Student: The target is glutathione peroxidase from Polaromonas: MNETPQIPPLPDRLSIDPRSPYHMAAVFEHDVCIRLKDKERLDVYEYCISEGWVKVPAGKSLDRKGYPLLIKLTGKVEAFYR

The starting nanobody, numbered sequentially, is: EVQLVESGGGLVQAGGSLGLSCSASGLIISFFLMGWYRQAPGKQREFVARIGPFGSTDYADTVKGRFTISRDNAKNTVYLQMNSLKPEDTAVYYCSSDNEDDADYWGQGTLVTVSS

Computed backbone of the complex, before any changes:
């Protein structure tokens, strides 16, 4: 009787942007780790495992709402809960 | 505007534990690389821990295994759980919202004192 709430499986594609169709609020109740080419990246805003890319900030530029401008980096993507 | 407010500091015995909180307003923490830094008297401010938009974490070698950064995006709050505290951990702890030492936003700090 000490069950914790079920942790949702990590999706193939996930975005932190709540305006994105790939946003899943329940996942972000947990800490998600992302690796690109076997190296952990702390600055990932969106990933897609099957297509092999992540989106990260393009330098320090932000739009007027404080959202980072993003670029796509390609390679092997892994995602897992910490 | 933007405010970061640290809390939870205090006096604790060596080997003890303490949890810090950083409440943010005027920004959404999930869009930032949030972090904890500390500064002991007469020393440079040093990195402690950081957490990225997806929750990936990084730690200074001196705290790895003892400190845990976390967050609650719904409460717009970042946490630092400090276990196995040592006198060398005594410092003012600062919350930040930036990608390195170029933080645009810093809190006022919360003092942690670890006695032997």
């Amino acid at each position: 009787m000490n069950e914790t709430p079920q942790i949702p499986p990590l999706p193939d594609r996930l975005s932190i942007d709540p305006r994105s169709p790939y946003h899943m609020a329940a996942v972000f109740e947990h800490d998600v780790c992302i690796r690109l080419k076997d190296k952990e990246r702390l600055d990932v805003y969106e990933y897609c495992i099957s297509e092999g890319w992540v989106k990260v900030p393009a330098g320090k530029s932000l739009d007027r709402k404080g959202y980072p401008l993003l670029i796509k980096l390609t390679g092997k993507v892994e995602a897992f809960y910490r | 505007e933007v405010q970061l407010v640290e809390s939870g500091g205090g006096l604790v015995q060596a080997g003890g534990s303490l949890g810090l909180s950083c409440s943010a307003s005027g920004l959404i923490i999930s869009f930032f690389l949030m972090g904890w830094y500390r500064q002991a008297p007469g020393k440079q401010r040093e990195f402690v821990a950081r957490i990225g938009p997806f929750g990936s974490t990084d730690y200074a070698d001196t705290v790895k295994g003892r400190f845990t950064i976390s967050r609650d995006n719904a409460k717009n709050t970042v946490y630092l759980q400090m276990n196995s505290l040592k006198p060398e951990d005594t410092a003012v702890y600062y919350c930040s919202s930036d990608n390195e030492d170029d933080a645009d936003y810093w809190g006022q700090g919360t003092l942690v004192t670890v006695s032997s």

Tutor: Every structure and binding effect here is computed, not measured.

Student: Good or bad for binding: F54Y, in the nanobody's CDR2?

Tutor: Bad, by prediction. Neither version has a reliable placement on the target, so contacts can't explain it. The starting design remains our reference.

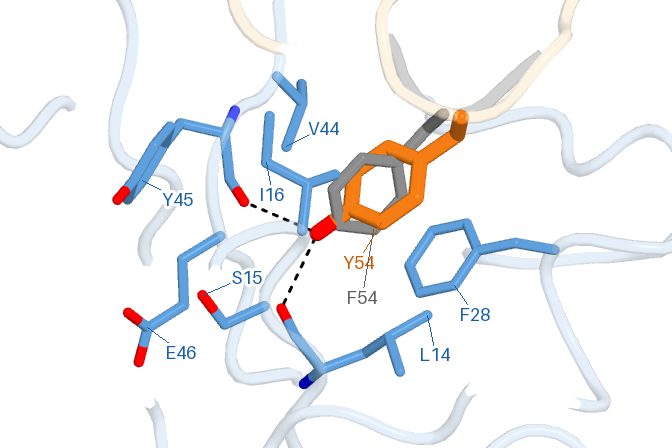
F54Y near target L14, I16, F28 and Y45, with the old side chain gray, the new one orange and target residues blue. Only one of the repeated predictions is pictured each time, with dashes for its possible hydrogen bonds; only those that persist from model to model count as bonds in the text.

Student: I'm worried F54V+D102L, which also changes CDR3, might wreck binding. Should I be?

Tutor: Yes, binding is predicted to worsen. The pose stays uncertain and neither swap can be singled out, so both are dropped.

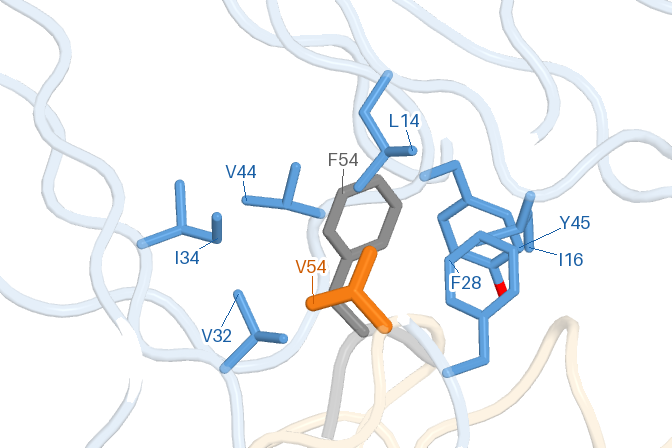
F54V near target L14, I16, F28 and V44.

Student: Should F54S go into the affinity-maturation round?

Tutor: No, it is expected to undermine binding. Serine gives up a large hydrophobic ring, but without a trustworthy pose that is only a possible reason.

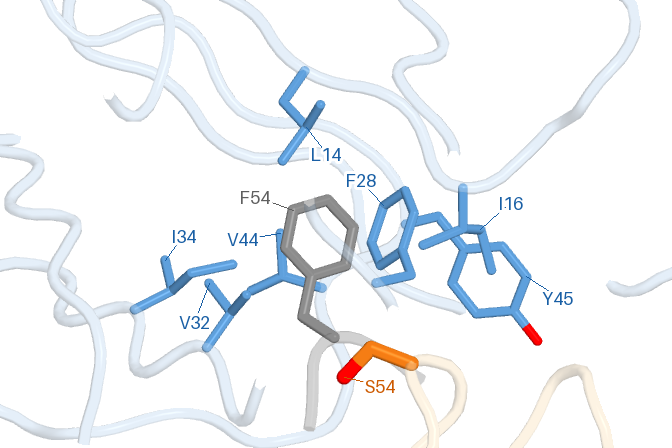
F54S near target I16, F28, V32 and I34.

Student: D104L changes a CDR3 residue with no dependable contacts. Good or bad?

Tutor: Good, in the prediction, and this design becomes the reference. A credible pose emerges, with L104 against target G59 and K60 and its backbone hydrogen-bonded to K60. Leucine may suit the nonpolar stem of that lysine better than aspartate does.

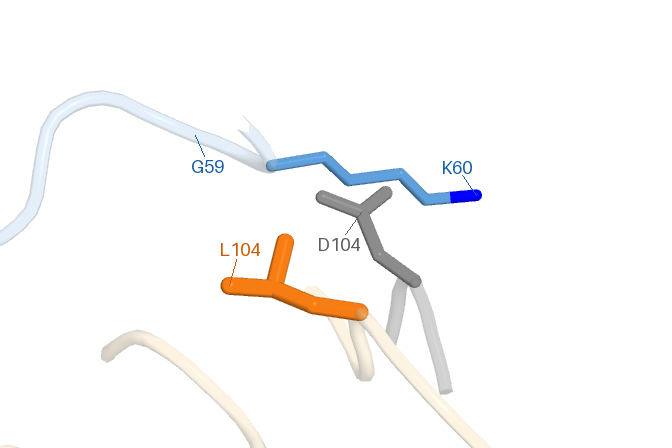
D104L beside target G59 and K60, with the old binder laid onto the new pose.

Student: In CDR2, G52 grazes target L42, while S56 hydrogen-bonds to target R82 and the V32 backbone. Should I worry about G52R+S56L?

Tutor: Yes, predicted binding is far worse, so the reference stays. The pose becomes unreliable. Arginine may crowd the space glycine leaves, and leucine cannot make serine's side-chain bonds, but either could be responsible.

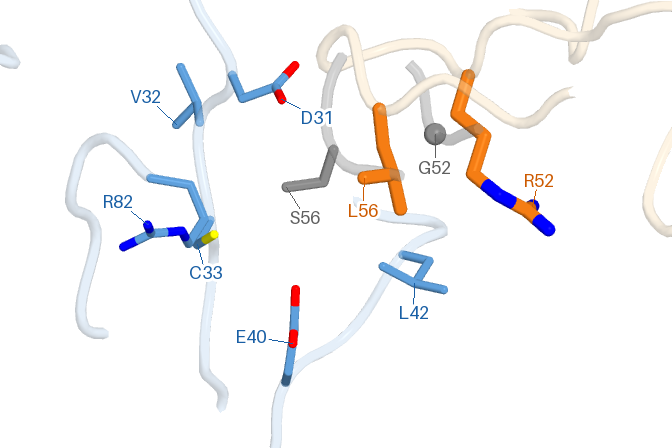
G52R+S56L near target D31, V32, L42 and R82.

Student: G55 brushes target D31. E100, in CDR3, lies against target R41 and the like-charged D43, with hydrogen bonds to L42 and D43. Should G55K+E100G go into maturation?

Tutor: No, the pair is predicted to weaken binding. K55 rests on target D31 and bonds to the F28 backbone, but G100 has no lasting contact, and CDR1 contacts rearrange. The losses may outweigh the gains, though neither swap is isolated.

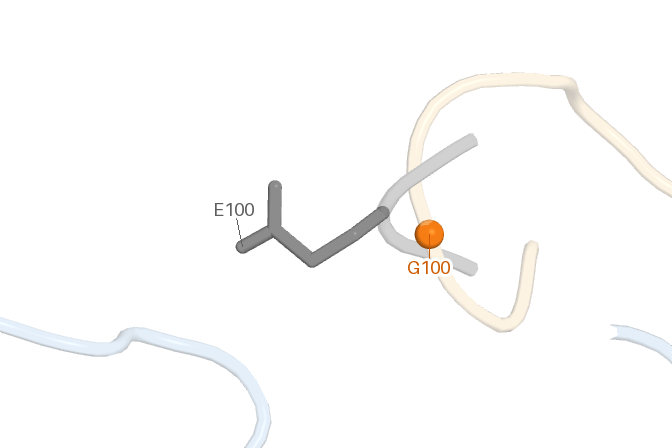
E100G with the old binder laid onto the new pose, and no target residue close enough to draw.

Student: F54 now nestles among target L14, I16, F28, V32, I34, V44, Y45 and Y47, with a backbone bond to V32. Good or bad: F54L?

Tutor: Bad, as modelled, so F54 stays. Leucine keeps much of the packing but loses target V32 and Y45, and nearby contacts shift. With tyrosine and serine also faring worse, this hydrophobic pocket seems to prefer a large ring without a polar tip.

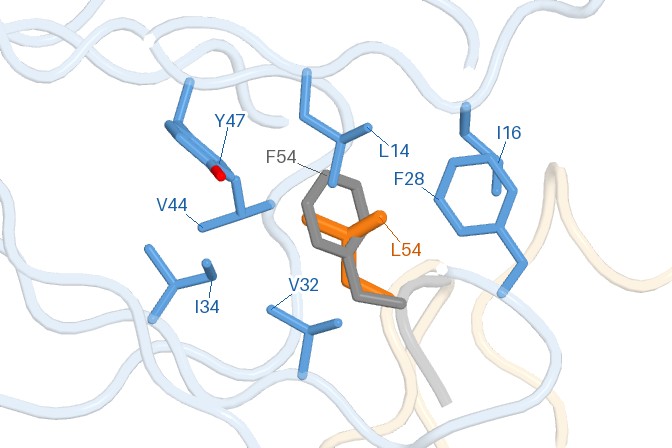
F54L among target L14, I16, F28, V32, I34, V44 and Y47.

Student: F31, in CDR1, lies against target I16, D17, P18, Y45, Y67 and P68. Might F31Y damage binding?

Tutor: No, predicted binding is about the same, and the reference keeps F31. Tyrosine retains those contacts except D17, so this patch apparently accepts either ring.

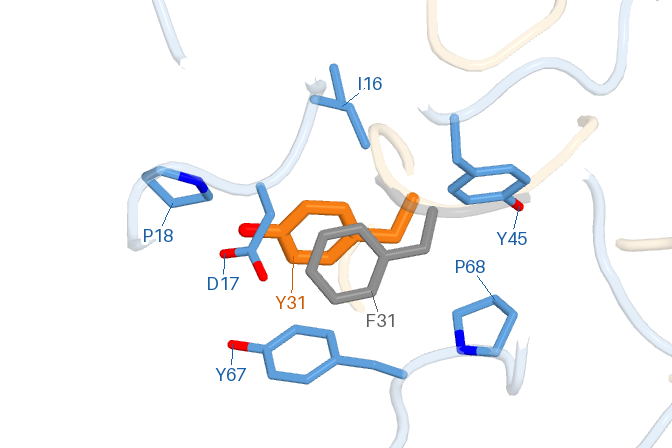
F31Y beside target I16, P18, Y45, Y67 and P68.

Student: Back to G55, just in reach of target D31. Does G55D belong in the maturation round?

Tutor: No, it is expected to reduce binding. Aspartate only skims target F28 and D31, which explains little. Since the lysine design also fared worse, the loop may need glycine's flexibility.

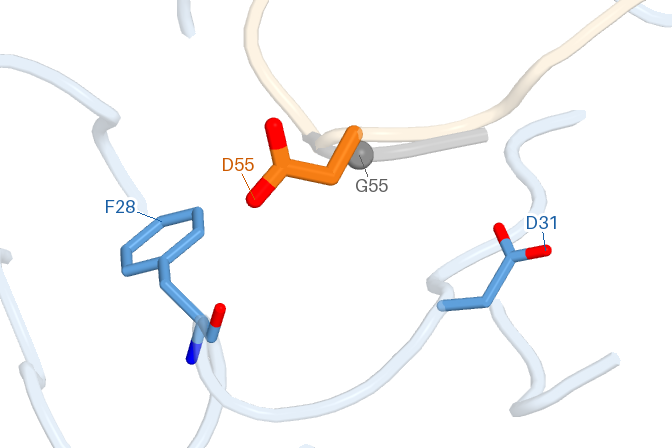
G55D near target F28 and D31.

Student: In CDR1, S30 grazes target I16, and F32 sits against target P57, L62 and P68. Good or bad: S30E+F32R?

Tutor: Good, with a large predicted gain, making this the reference. E30 packs against target I16, and R32 hydrogen-bonds to the G59 backbone. Longer side chains may reach better partners, though the credit can't be divided. The gain comes despite F54 losing its backbone bond and E100 losing some contact with target L42 and D43.

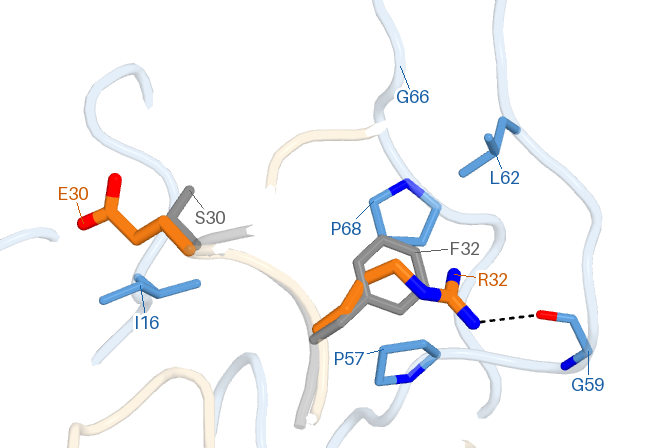
S30E+F32R near target I16, P57, G59, L62 and P68.

Student: P53, in CDR2, touches target I16, D43 and V44. E100 now forms salt bridges with target K39 and R41 but remains near D43, and D102 has no stable contact. Is P53I+E100N+D102E cause for worry?

Tutor: No, it is predicted to enhance binding, and all three swaps enter the reference. I53 adds packing on target Y45 and P57 and a backbone bond with L42, plausibly helped by the backbone NH that proline lacks. N100 gives up the salt bridges but avoids repelling target D43, lying against it and R41 and bonding to D43 through its backbone. E102 makes no steady contact. The benefit belongs to the set.

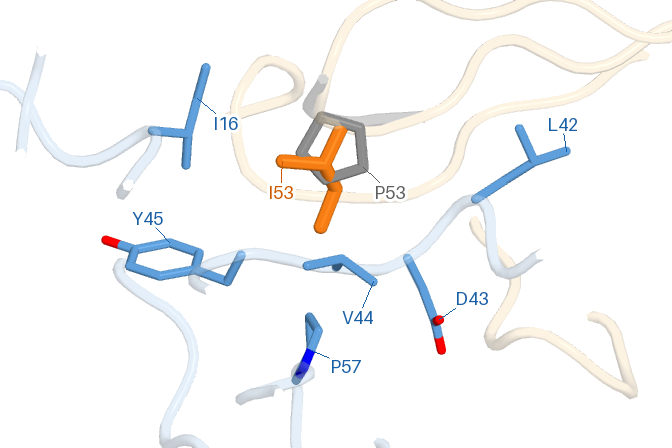
P53I beside target I16, L42, D43, V44, Y45 and P57.

Student: I53 holds those contacts, and Y105, in CDR3, rests on target K60 and bonds to its backbone. Should I53S+Y105R go into maturation?

Tutor: No, computed binding falls. R105 preserves the K60 contacts. S53 hydrogen-bonds to the backbone of target L42 and V44 but loses isoleucine's packing. That loss is the likelier cause, despite new hydrogen bonds elsewhere, although arginine's charge beside K60 could also matter.

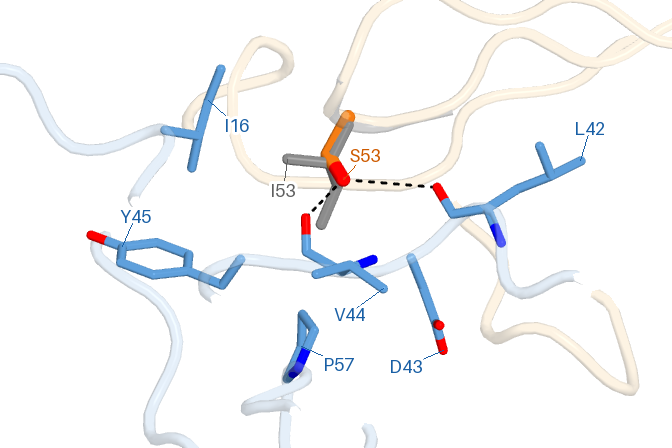
I53S beside target I16, L42, V44, Y45 and P57.

Student: G52 still skims target L42, and L104 holds G59 and K60. Good or bad: G52K+L104Y?

Tutor: Bad, by a wide predicted margin, so neither is kept. K52 packs on target L42 and forms a salt bridge with E40, but approaches the positive R82. Y104 keeps the packing, yet the backbone bonds from binder 104 and 53 both disappear. Both designs with a long side chain at 52 fare far worse, suggesting crowding, though each carries another swap.

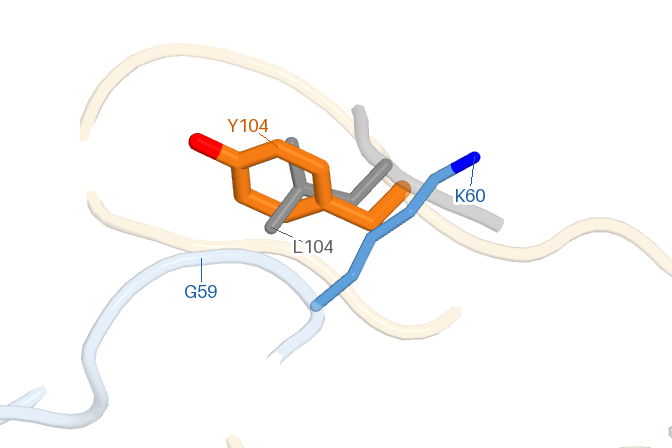
L104Y beside target G59 and K60.

Student: In CDR1, L27 brushes target L62 and G66, R32 bonds to the G59 backbone, and L33 lies on L42 and D43. Should L27I+R32K+L33H worry me?

Tutor: Yes, predicted binding drops sharply, and the reference stands. No reliable pose remains to show why. Lysine may not reproduce arginine's bond, or histidine may suit target L42 poorly.

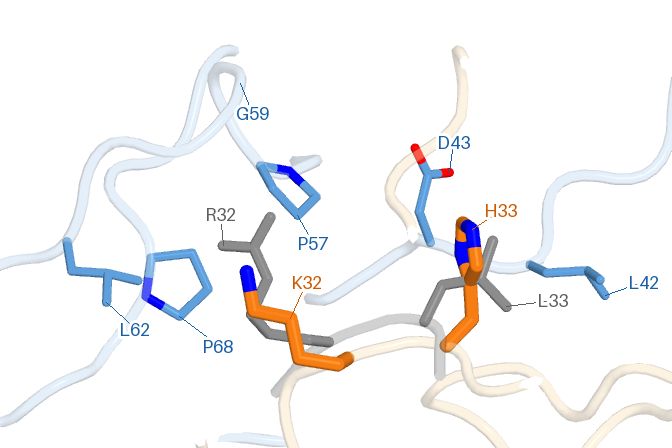
R32K+L33H near target L42, D43, P57 and G59.

Student: S56 now hydrogen-bonds to target D31 and the V32 backbone. Should S56A go into maturation?

Tutor: It's optional, as modelled binding is about the same, and the reference keeps serine. A56 packs on target C33, and F54 regains its backbone bond with V32, perhaps offsetting the lost hydroxyl.

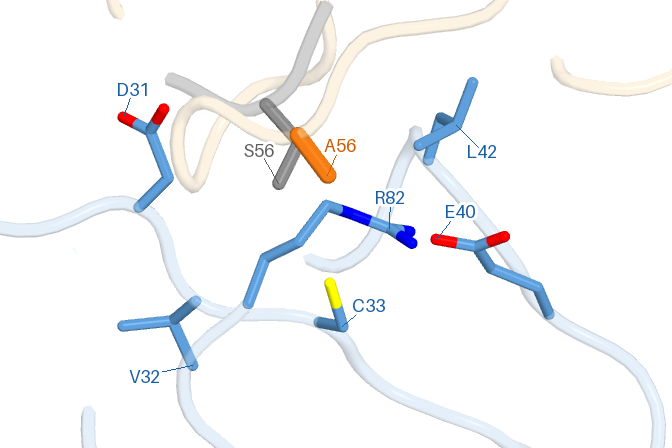
S56A near target D31, V32 and C33.

Student: L27 lightly touches target L62 and G66, while Y105 holds K60. Good or bad: L27G+Y105L?

Tutor: Bad, with a large predicted loss. Neither new residue keeps steady contact, and E30 leaves target I16. Losing the hold on K60 could explain it, as could glycine loosening CDR1. Both swaps are dropped.

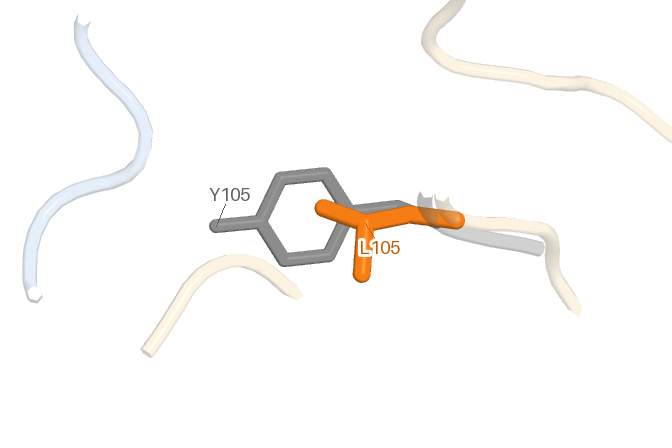
Y105L with the old binder laid onto the new pose, and no target residue near enough to draw.

Student: Which design is best overall?

Tutor: The one carrying S30E+F32R+P53I+E100N+D102E+D104L. It has a confident modelled interface and is predicted to bind far better than the start: EVQLVESGGGLVQAGGSLGLSCSASGLIIEFRLMGWYRQAPGKQREFVARIGIFGSTDYADTVKGRFTISRDNAKNTVYLQMNSLKPEDTAVYYCSSDNNDEALYWGQGTLVTVSS

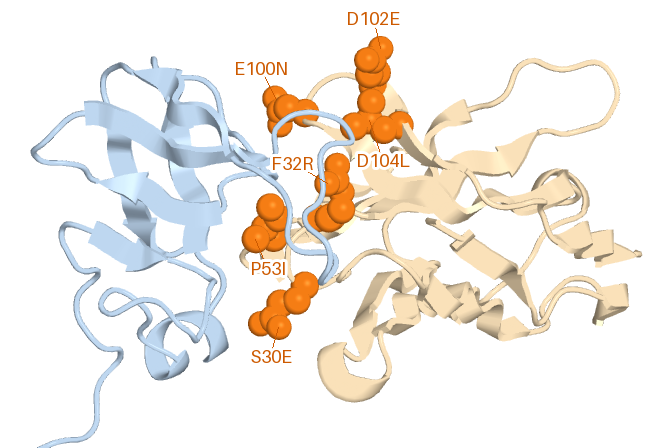
The final complex, with the target pale blue, the binder pale orange and the changed side chains as orange spheres.

Student: So what does this target want from a binder?

Tutor: The predictions favor a hydrophobic center: phenylalanine at 54 in the pocket around target L14, I16, F28 and V44, isoleucine at 53 against Y45 and P57, and phenylalanine or tyrosine at 31 by P18 and Y67. Binder I28 adds packing on target G66 and Y67, as L33 and R50 do on L42.

Around that, they favor leucine at 104 and a residue at 105 able to bond to the backbone of target K60. Support for E30 on target I16, R32 reaching G59 and neutral N100 beside D43 comes from combined swaps, as does that for I53. Serine or alanine serves at 56.

They argue against replacing F54 or putting charged residues in place of G52 and G55. Be wary, too, of trading packing or backbone bonds for a new polar contact, since several designs gain one and are still predicted to bind worse.